The target is DNA mismatch endonuclease (patch repair protein) from Actinomycetes.

Target sequence: MSTDQPVPRDEGVSRRMRSQREFDTGIEVTLRKLLWNRGLRYRVHAQVIPGTRRKVDLVFPRAKVAVFVDGCFWHGCPRHYTAPANNNSWWLKKVTVNRARDIDSFKRLRAANWRVIRVWEHQDLVLAADRIEVLVRAGGKLDM

Starting binder sequence: MSSSEEERRLLVFLTRLADVLWDAMQKVQDYQEERKRRGESTDRLDRIYEALKKIFPAVLRIARKLI

Folding the sequences together gives this model.
Amino acid sequence: MSTDQPVPRDEGVSRRMRSQREFDTGIEVTLRKLLWNRGLRYRVHAQVIPGTRRKVDLVFPRAKVAVFVDGCFWHGCPRHYTAPANNNSWWLKKVTVNRARDIDSFKRLRAANWRVIRVWEHQDLVLAADRIEVLVRAGGKLDM
Amino acid sequence: MSSSEEERRLLVFLTRLADVLWDAMQKVQDYQEERKRRGESTDRLDRIYEALKKIFPAVLRIARKLI
Repeated sequence: MSTDQPVPRDEGVSRRMRSQREFDTGIEVTLRKLLWNRGLRYRVHAQVIPGTRRKVDLVFPRAKVAVFVDGCFWHGCPRHYTAPANNNSWWLKKVTVNRARDIDSFKRLRAANWRVIRVWEHQDLVLAADRIEVLVRAGGKLDM
Repeated sequence: MSSSEEERRLLVFLTRLADVLWDAMQKVQDYQEERKRRGESTDRLDRIYEALKKIFPAVLRIARKLI
């Protein structure tokens, strides 16, 4: 989760940004609990993206599975994306930077034979965990 | 072809099927949101989503048997 936040112009914007951060943190924690309860052991916030210091939310190093848990607000989900009424250009710039960084990160990981999974806040976390479990347990059998 | 390779190919296929189902579920959610914005009923899409939601984990359970 990024901690880089703007200086709010008014209380409405500040409250909205705090609420979104708390929601995003809760989704990642929920997914981690689901994976842990299934016996899956991950590393969190691991620096595994080649040539960068960027961190991946959840990784399974032996299976080479990288999981990004993305809020629709910060990463610009096309369907659930809502621009704030205030500080719109700052927010658009932040979303644009995040999307470009994500594209580069996914490309680097895939070139290093990692499977990359993005889990958006609007997706069913139980089903996402089911999908992650199969990919992690299958490991190298999926390489072809 | 060996039995091990046959099962691996089935696992790859079932994983791809699960990916297609995952994408379909997301597309149905997109349409649900569009209808909500237009003030339209999503009842039919809800039923389609629930059907996919039963099929998706079943495909994954079958794939797990090949791991």

All structures and effects described here come from computational prediction, and no binding was measured.

## Gln26 to Met and Leu60 to Ala

The starting design is the first reference. Its Gln26, in helix 1, hydrogen bonds to the target's His122 and Gln123, while its Leu60, in helix 2, rests against the target's Asp130, Arg131 and Val134. With Met and Ala in their places, the modelled interface deteriorates, and the variant is dropped.

Met26 still touches Gln123 but loses the hydrogen bonds, and Ala60 only grazes Asp130 and Val134. Either the lost polar contacts or the thinner packing could be responsible.

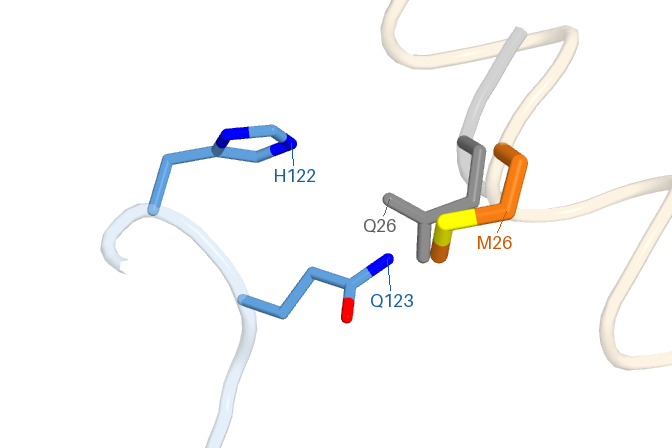
Gln26 to Met beside the target's His122 and Gln123, with the old side chain in gray, the new one in orange and target residues in blue. Throughout, dashed lines are the polar contacts of just the one model drawn; the text goes by what most predictions agree on, which may be fewer bonds.

## Leu11 to Val and Leu66 to Met

The binder's Leu11, in helix 1, lies against the target's Lys141 and Leu142, whereas Leu66, at the end of helix 2, hardly reaches Lys141. Changing them to Val and Met makes the modelled interface deteriorate, so neither is kept.

Met66 gains a backbone hydrogen bond to Lys141, but Val11 leaves Leu142 and only brushes the target's Ala138 and Lys141. Valine may be too short here, although the paired substitutions cannot be judged separately.

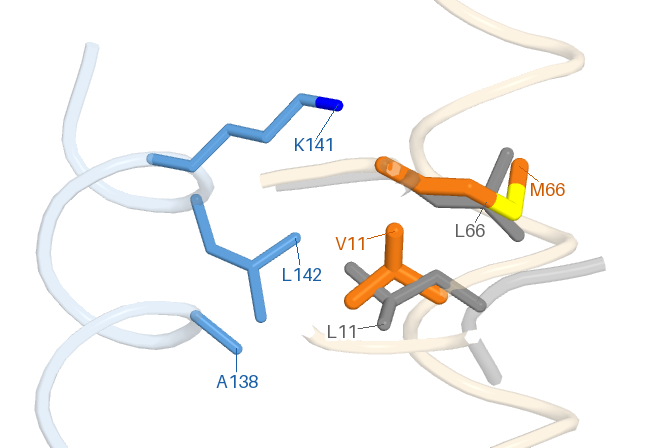
Leu11 to Val and Leu66 to Met, with the target's Ala138, Lys141 and Leu142.

## Arg8 to Gly

Early in helix 1, the binder's Arg8 hydrogen bonds to the backbone of the target's Lys141 and leans on that residue and Met144. Replacing it with Gly leaves the modelled interface about the same, and the reference stands.

Gly8 has only marginal contact with Lys141. The arginine's interactions with this end of the target therefore seem dispensable.

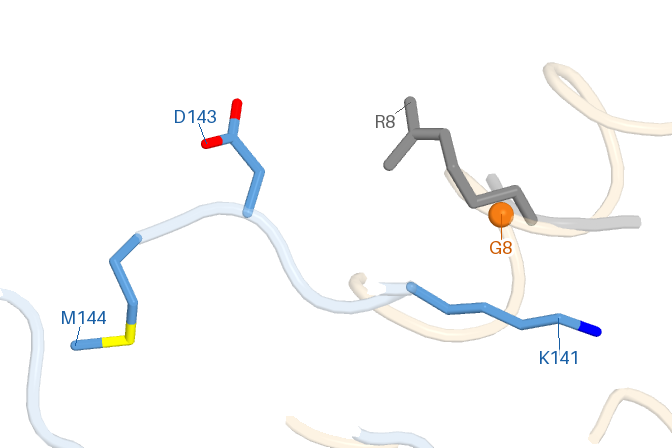
Arg8 to Gly near the target's Lys141, Asp143 and Met144.

## Gln29 to Leu

Gln29, in the binder's first helix, just skims the target's His122. With Leu here the modelled interface holds steady, and Gln stays.

Leu29 is no more than a glancing neighbor of the target's Arg79 and His122, so its hydrophobic side chain probably finds little to bury against.

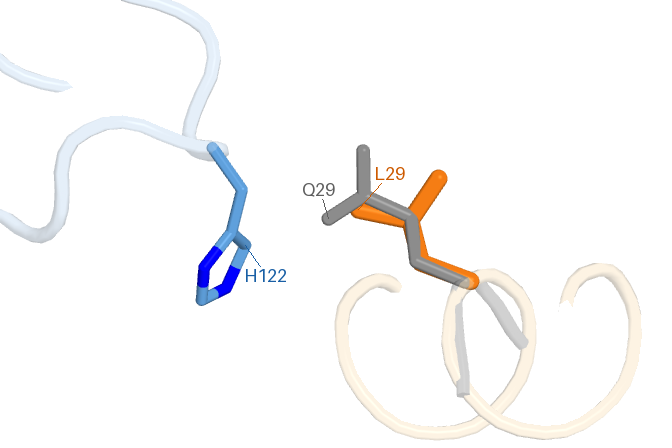
Gln29 to Leu next to the target's His122.

## Asp19 to Gln

Midway along helix 1, the binder's Asp19 forms a salt bridge with the target's Arg131. The substitution to Gln makes no appreciable difference to the modelled interface and is not adopted.

Gln19 hydrogen bonds to the same arginine, which suggests that a negative charge is not required here.

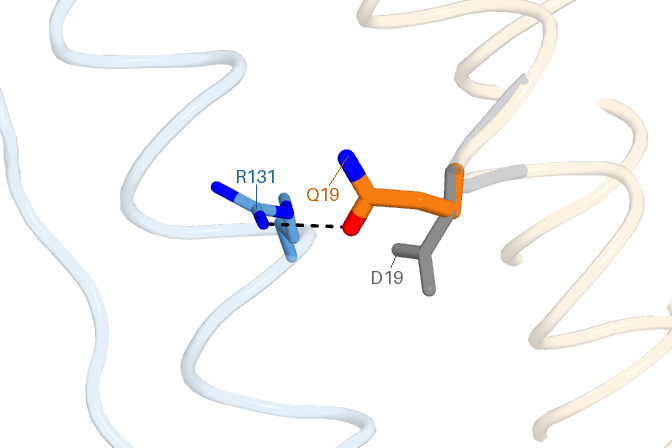
Asp19 to Gln facing the target's Arg131.

## Arg8 to Asn

This variant puts Asn in place of the binder's Arg8, which contacts the target's Lys141 and Met144. The modelled interface is essentially unchanged, and the reference keeps Arg.

Asn8 rests on Lys141 without the hydrogen bond or the reach to Met144. As with Gly, the position appears tolerant of a smaller, neutral residue.

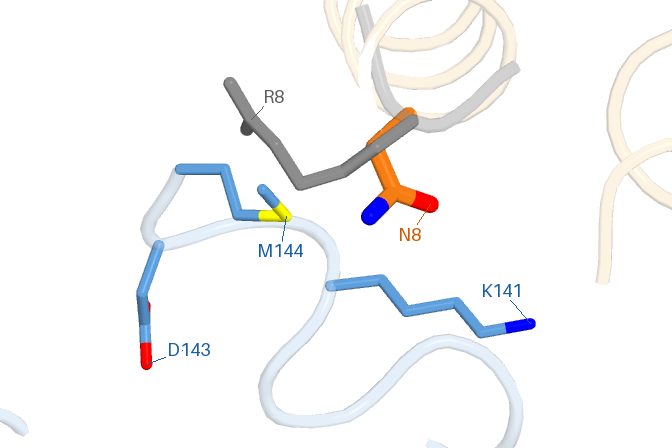
Arg8 to Asn, with the target's Lys141, Asp143 and Met144.

## Leu60 to Ser

The binder's Leu60, which covers the target's Asp130, Arg131 and Val134, becomes Ser. The modelled interface deteriorates sharply, and the substitution is discarded.

The binder can no longer be placed reliably, so there are no new contacts to read. A small polar side chain probably cannot replace leucine's nonpolar packing against Val134 and the carbon chain of Arg131.

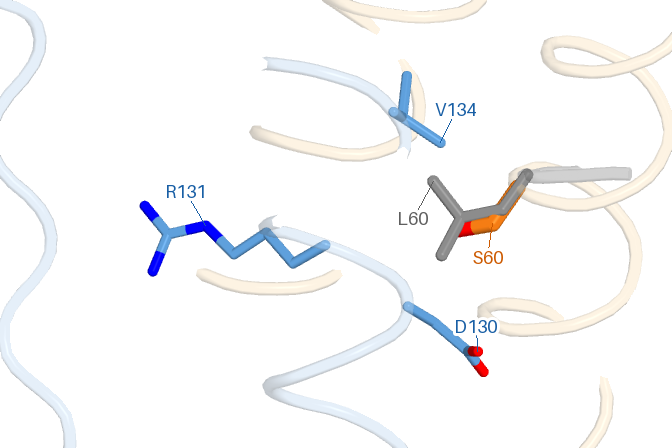
Leu60 to Ser beside the target's Asp130, Arg131 and Val134.

## Asp19 to Arg

Here Arg replaces the binder's Asp19, the salt-bridge partner of the target's Arg131. A severe deterioration of the modelled interface follows, and Asp is retained.

The prediction settles on no dependable binding arrangement. Since neutral Gln is tolerated, the likely problem is a bulky positive side chain facing Arg131, more than the loss of the salt bridge.

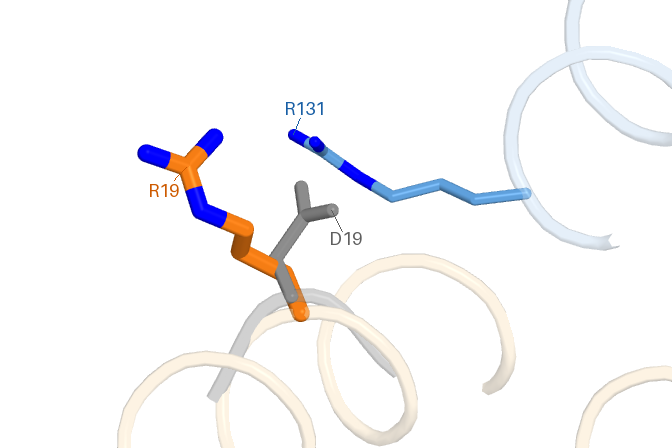
Arg from the Asp19 to Arg variant, overlaid on the earlier design's pose near the target's Arg131.

## Leu60 to Trp

Trp takes the place of the binder's Leu60 against the target's Asp130, Arg131 and Val134. The modelled interface deteriorates greatly, leaving the reference as it is.

Again the binder's position on the target is uncertain. The indole ring may be too large to fit, which, taken with Ser, points to a need for a nonpolar side chain of moderate size.

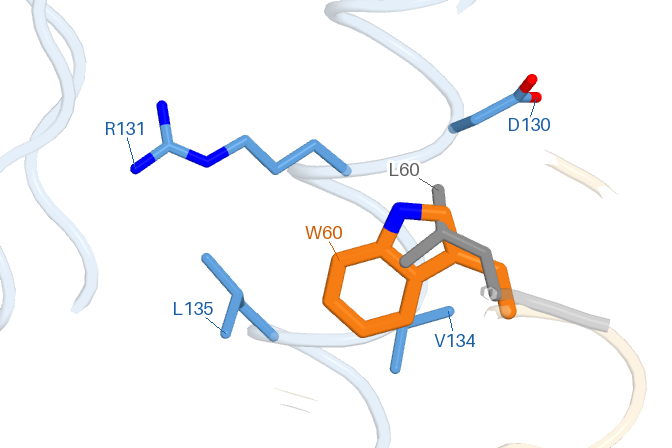
Leu60 to Trp among the target's Asp130, Arg131, Val134 and Leu135.

## Pro57 to Lys

The binder's Pro57 sits within helix 2 and touches the target's Leu127. With Lys at this position the modelled interface improves, and the variant becomes the reference.

Lys57 keeps the contact with Leu127, and the binder's Lys53 now rests on that leucine too. Proline lacks the backbone NH needed for helical hydrogen bonding, so replacing it may let helix 2 sit more regularly, while lysine's carbon chain still supplies packing.

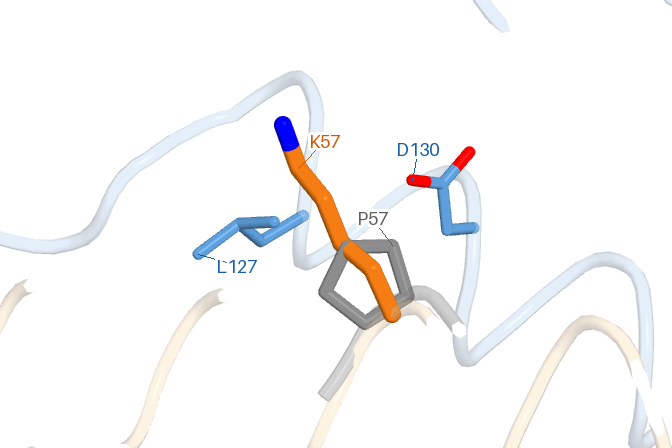
Pro57 to Lys, with the target's Leu127 and Asp130.

## Gln29 to His

The binder's Gln29, in faint contact with the target's His122, is changed to His. The modelled interface neither improves nor deteriorates noticeably, so Gln remains.

His29 does settle against His122. With Leu also neutral here, this contact appears peripheral.

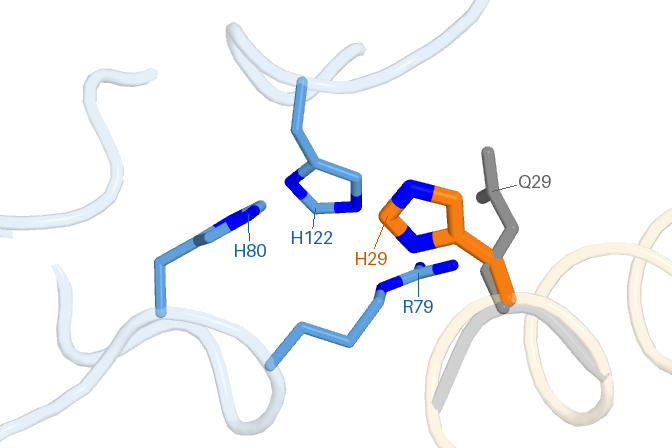
Gln29 to His near the target's Arg79, His80 and His122.

## Val12 to Gln and Asp19 to Ala

In the binder's first helix, Val12 touches the target's Leu142 and Asp19 pairs with the target's Arg131. When they become Gln and Ala, the modelled interface improves, and both pass into the new reference.

Gln12 still meets Leu142 and extends to the target's Asp143, hydrogen bonding to its backbone. The binder's Arg8 gains a salt bridge to Asp143 as well. Ala19 scarcely reaches Arg131, and the bridge from the binder's Lys53 to the target's Asp124 disappears. The longer, polar Gln may suit this loop, but the gain cannot be assigned to either substitution alone.

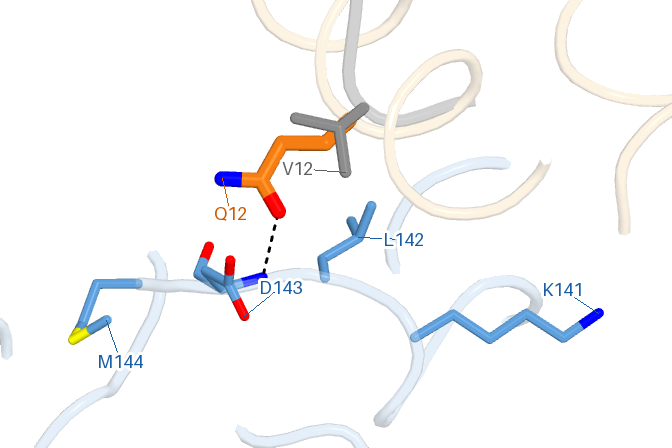
Val12 to Gln beside the target's Lys141, Leu142, Asp143 and Met144.

## Lys36 to Glu

Lys36, late in the binder's first helix, has no consistent contact with the target. On its change to Glu, the modelled interface deteriorates markedly, and the variant is set aside.

Glu36 has no stable partner either, and the binder's Glu33 even gains a hydrogen bond to the target's His80. The contacts do not explain this result.

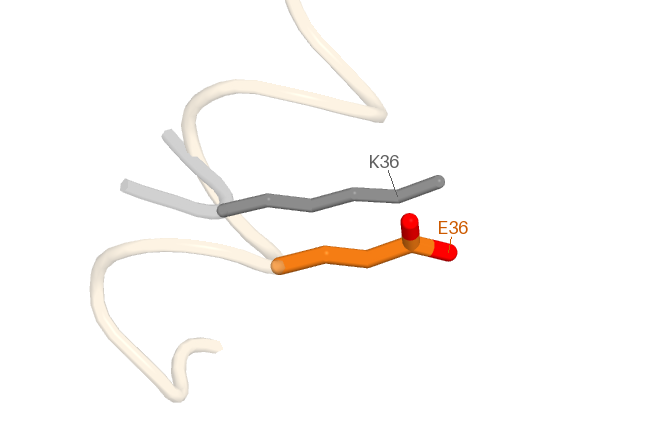
Lys36 to Glu, with no target residue near enough to be drawn.

## Asp30 to Val

The binder's Asp30, in helix 1, lies against the target's Arg79 and forms a salt bridge with it. Substituting Val improves the modelled interface, making this variant the reference.

Val30 rests on the target's Pro78 instead, and a compact hydrophobic group plausibly gains more from that ring than Asp does from an exposed charge pair. Farther along the binder, Arg8 and Gln12 let go of the target's Asp143, and Gln12 hydrogen bonds to the backbone of the target's Leu142.

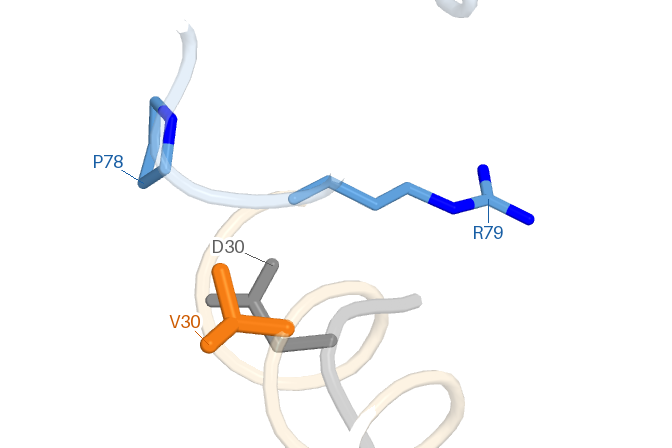
Asp30 to Val next to the target's Pro78 and Arg79.

## Leu60 to Val

The binder's Leu60, still seated on the target's Asp130, Arg131 and Val134, is shortened to Val. The modelled interface stays roughly level, and Leu is kept.

Of these partners, Val60 retains only Asp130. Its tolerance, in contrast to Ser and Trp, suggests that moderate nonpolar bulk matters more than each individual contact.

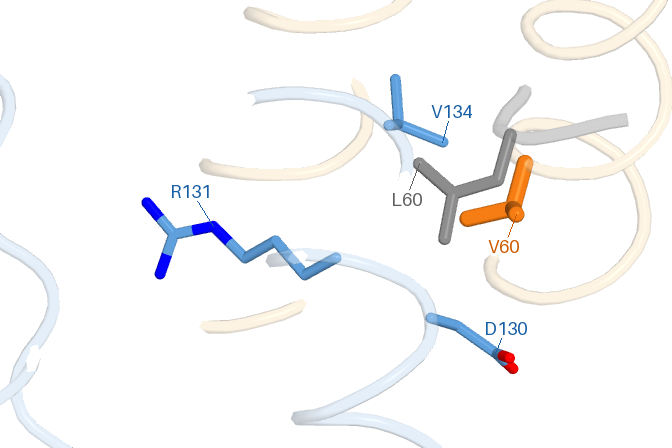
Leu60 to Val, with the target's Asp130, Arg131 and Val134.

## Phe13 to Lys and Gln26 to Asn

In helix 1 of the binder, Phe13 makes no lasting target contact, and Gln26 hydrogen bonds to the target's Gln123. With Lys and Asn respectively, the modelled interface is much as before, and neither is carried forward.

Lys13 also stays clear of the target, while Asn26 hydrogen bonds to the target's His122. One polar contact may simply stand in for the other.

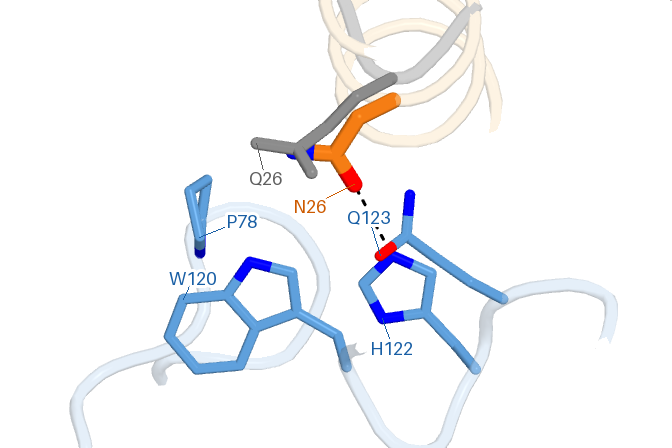
Gln26 to Asn near the target's Pro78, Trp120, His122 and Gln123.

## What the predictions favor

The best design carries Val12 to Gln, Asp19 to Ala, Asp30 to Val and Pro57 to Lys. Its interface is confidently modelled and greatly improved over the start.

Final binder sequence: MSSSEEERRLLQFLTRLAAVLWDAMQKVQVYQEERKRRGESTDRLDRIYEALKKIFKAVLRIARKLI

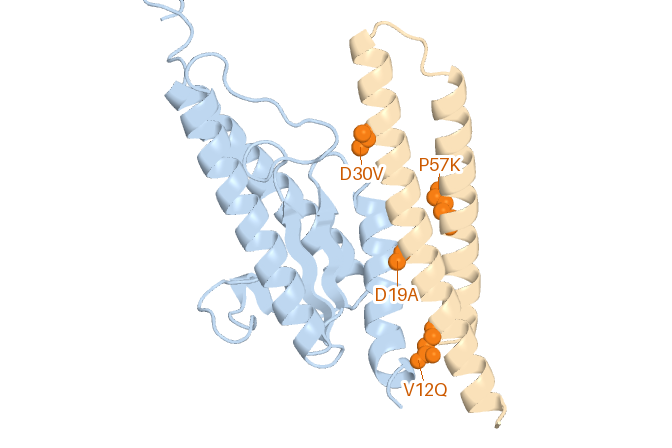
The final complex, with the target in pale blue, the binder in pale orange and side chains that differ from the start as orange spheres.

The predictions favor nonpolar packing along the target helix from Leu127 to Leu142. The binder's Trp22, Phe56, Lys53 and Lys57 gather around the target's Leu127, and its Leu11, Thr15, Leu60 and Ile67 cover the surface from Asp130 to Leu142. Of these, positions 11, 57 and 60 are the ones varied. Position 60 suits a medium aliphatic residue, Leu or Val, position 57 prefers Lys to Pro, and Leu is the safer choice at 11.

At the edges, the models favor Val at binder position 30, against the target's Pro78. They also support Gln at 12, by the target's Leu142, together with Ala at 19, and accept an amide at 26, by the target's His122 and Gln123. Binder positions 8 and 29 are permissive, and the starting salt bridges from 19 and 30 are expendable. The choices to avoid in the binder are Ser or Trp at 60, Arg at 19 opposite the target's Arg131, and, for reasons that remain unclear, Glu at 36.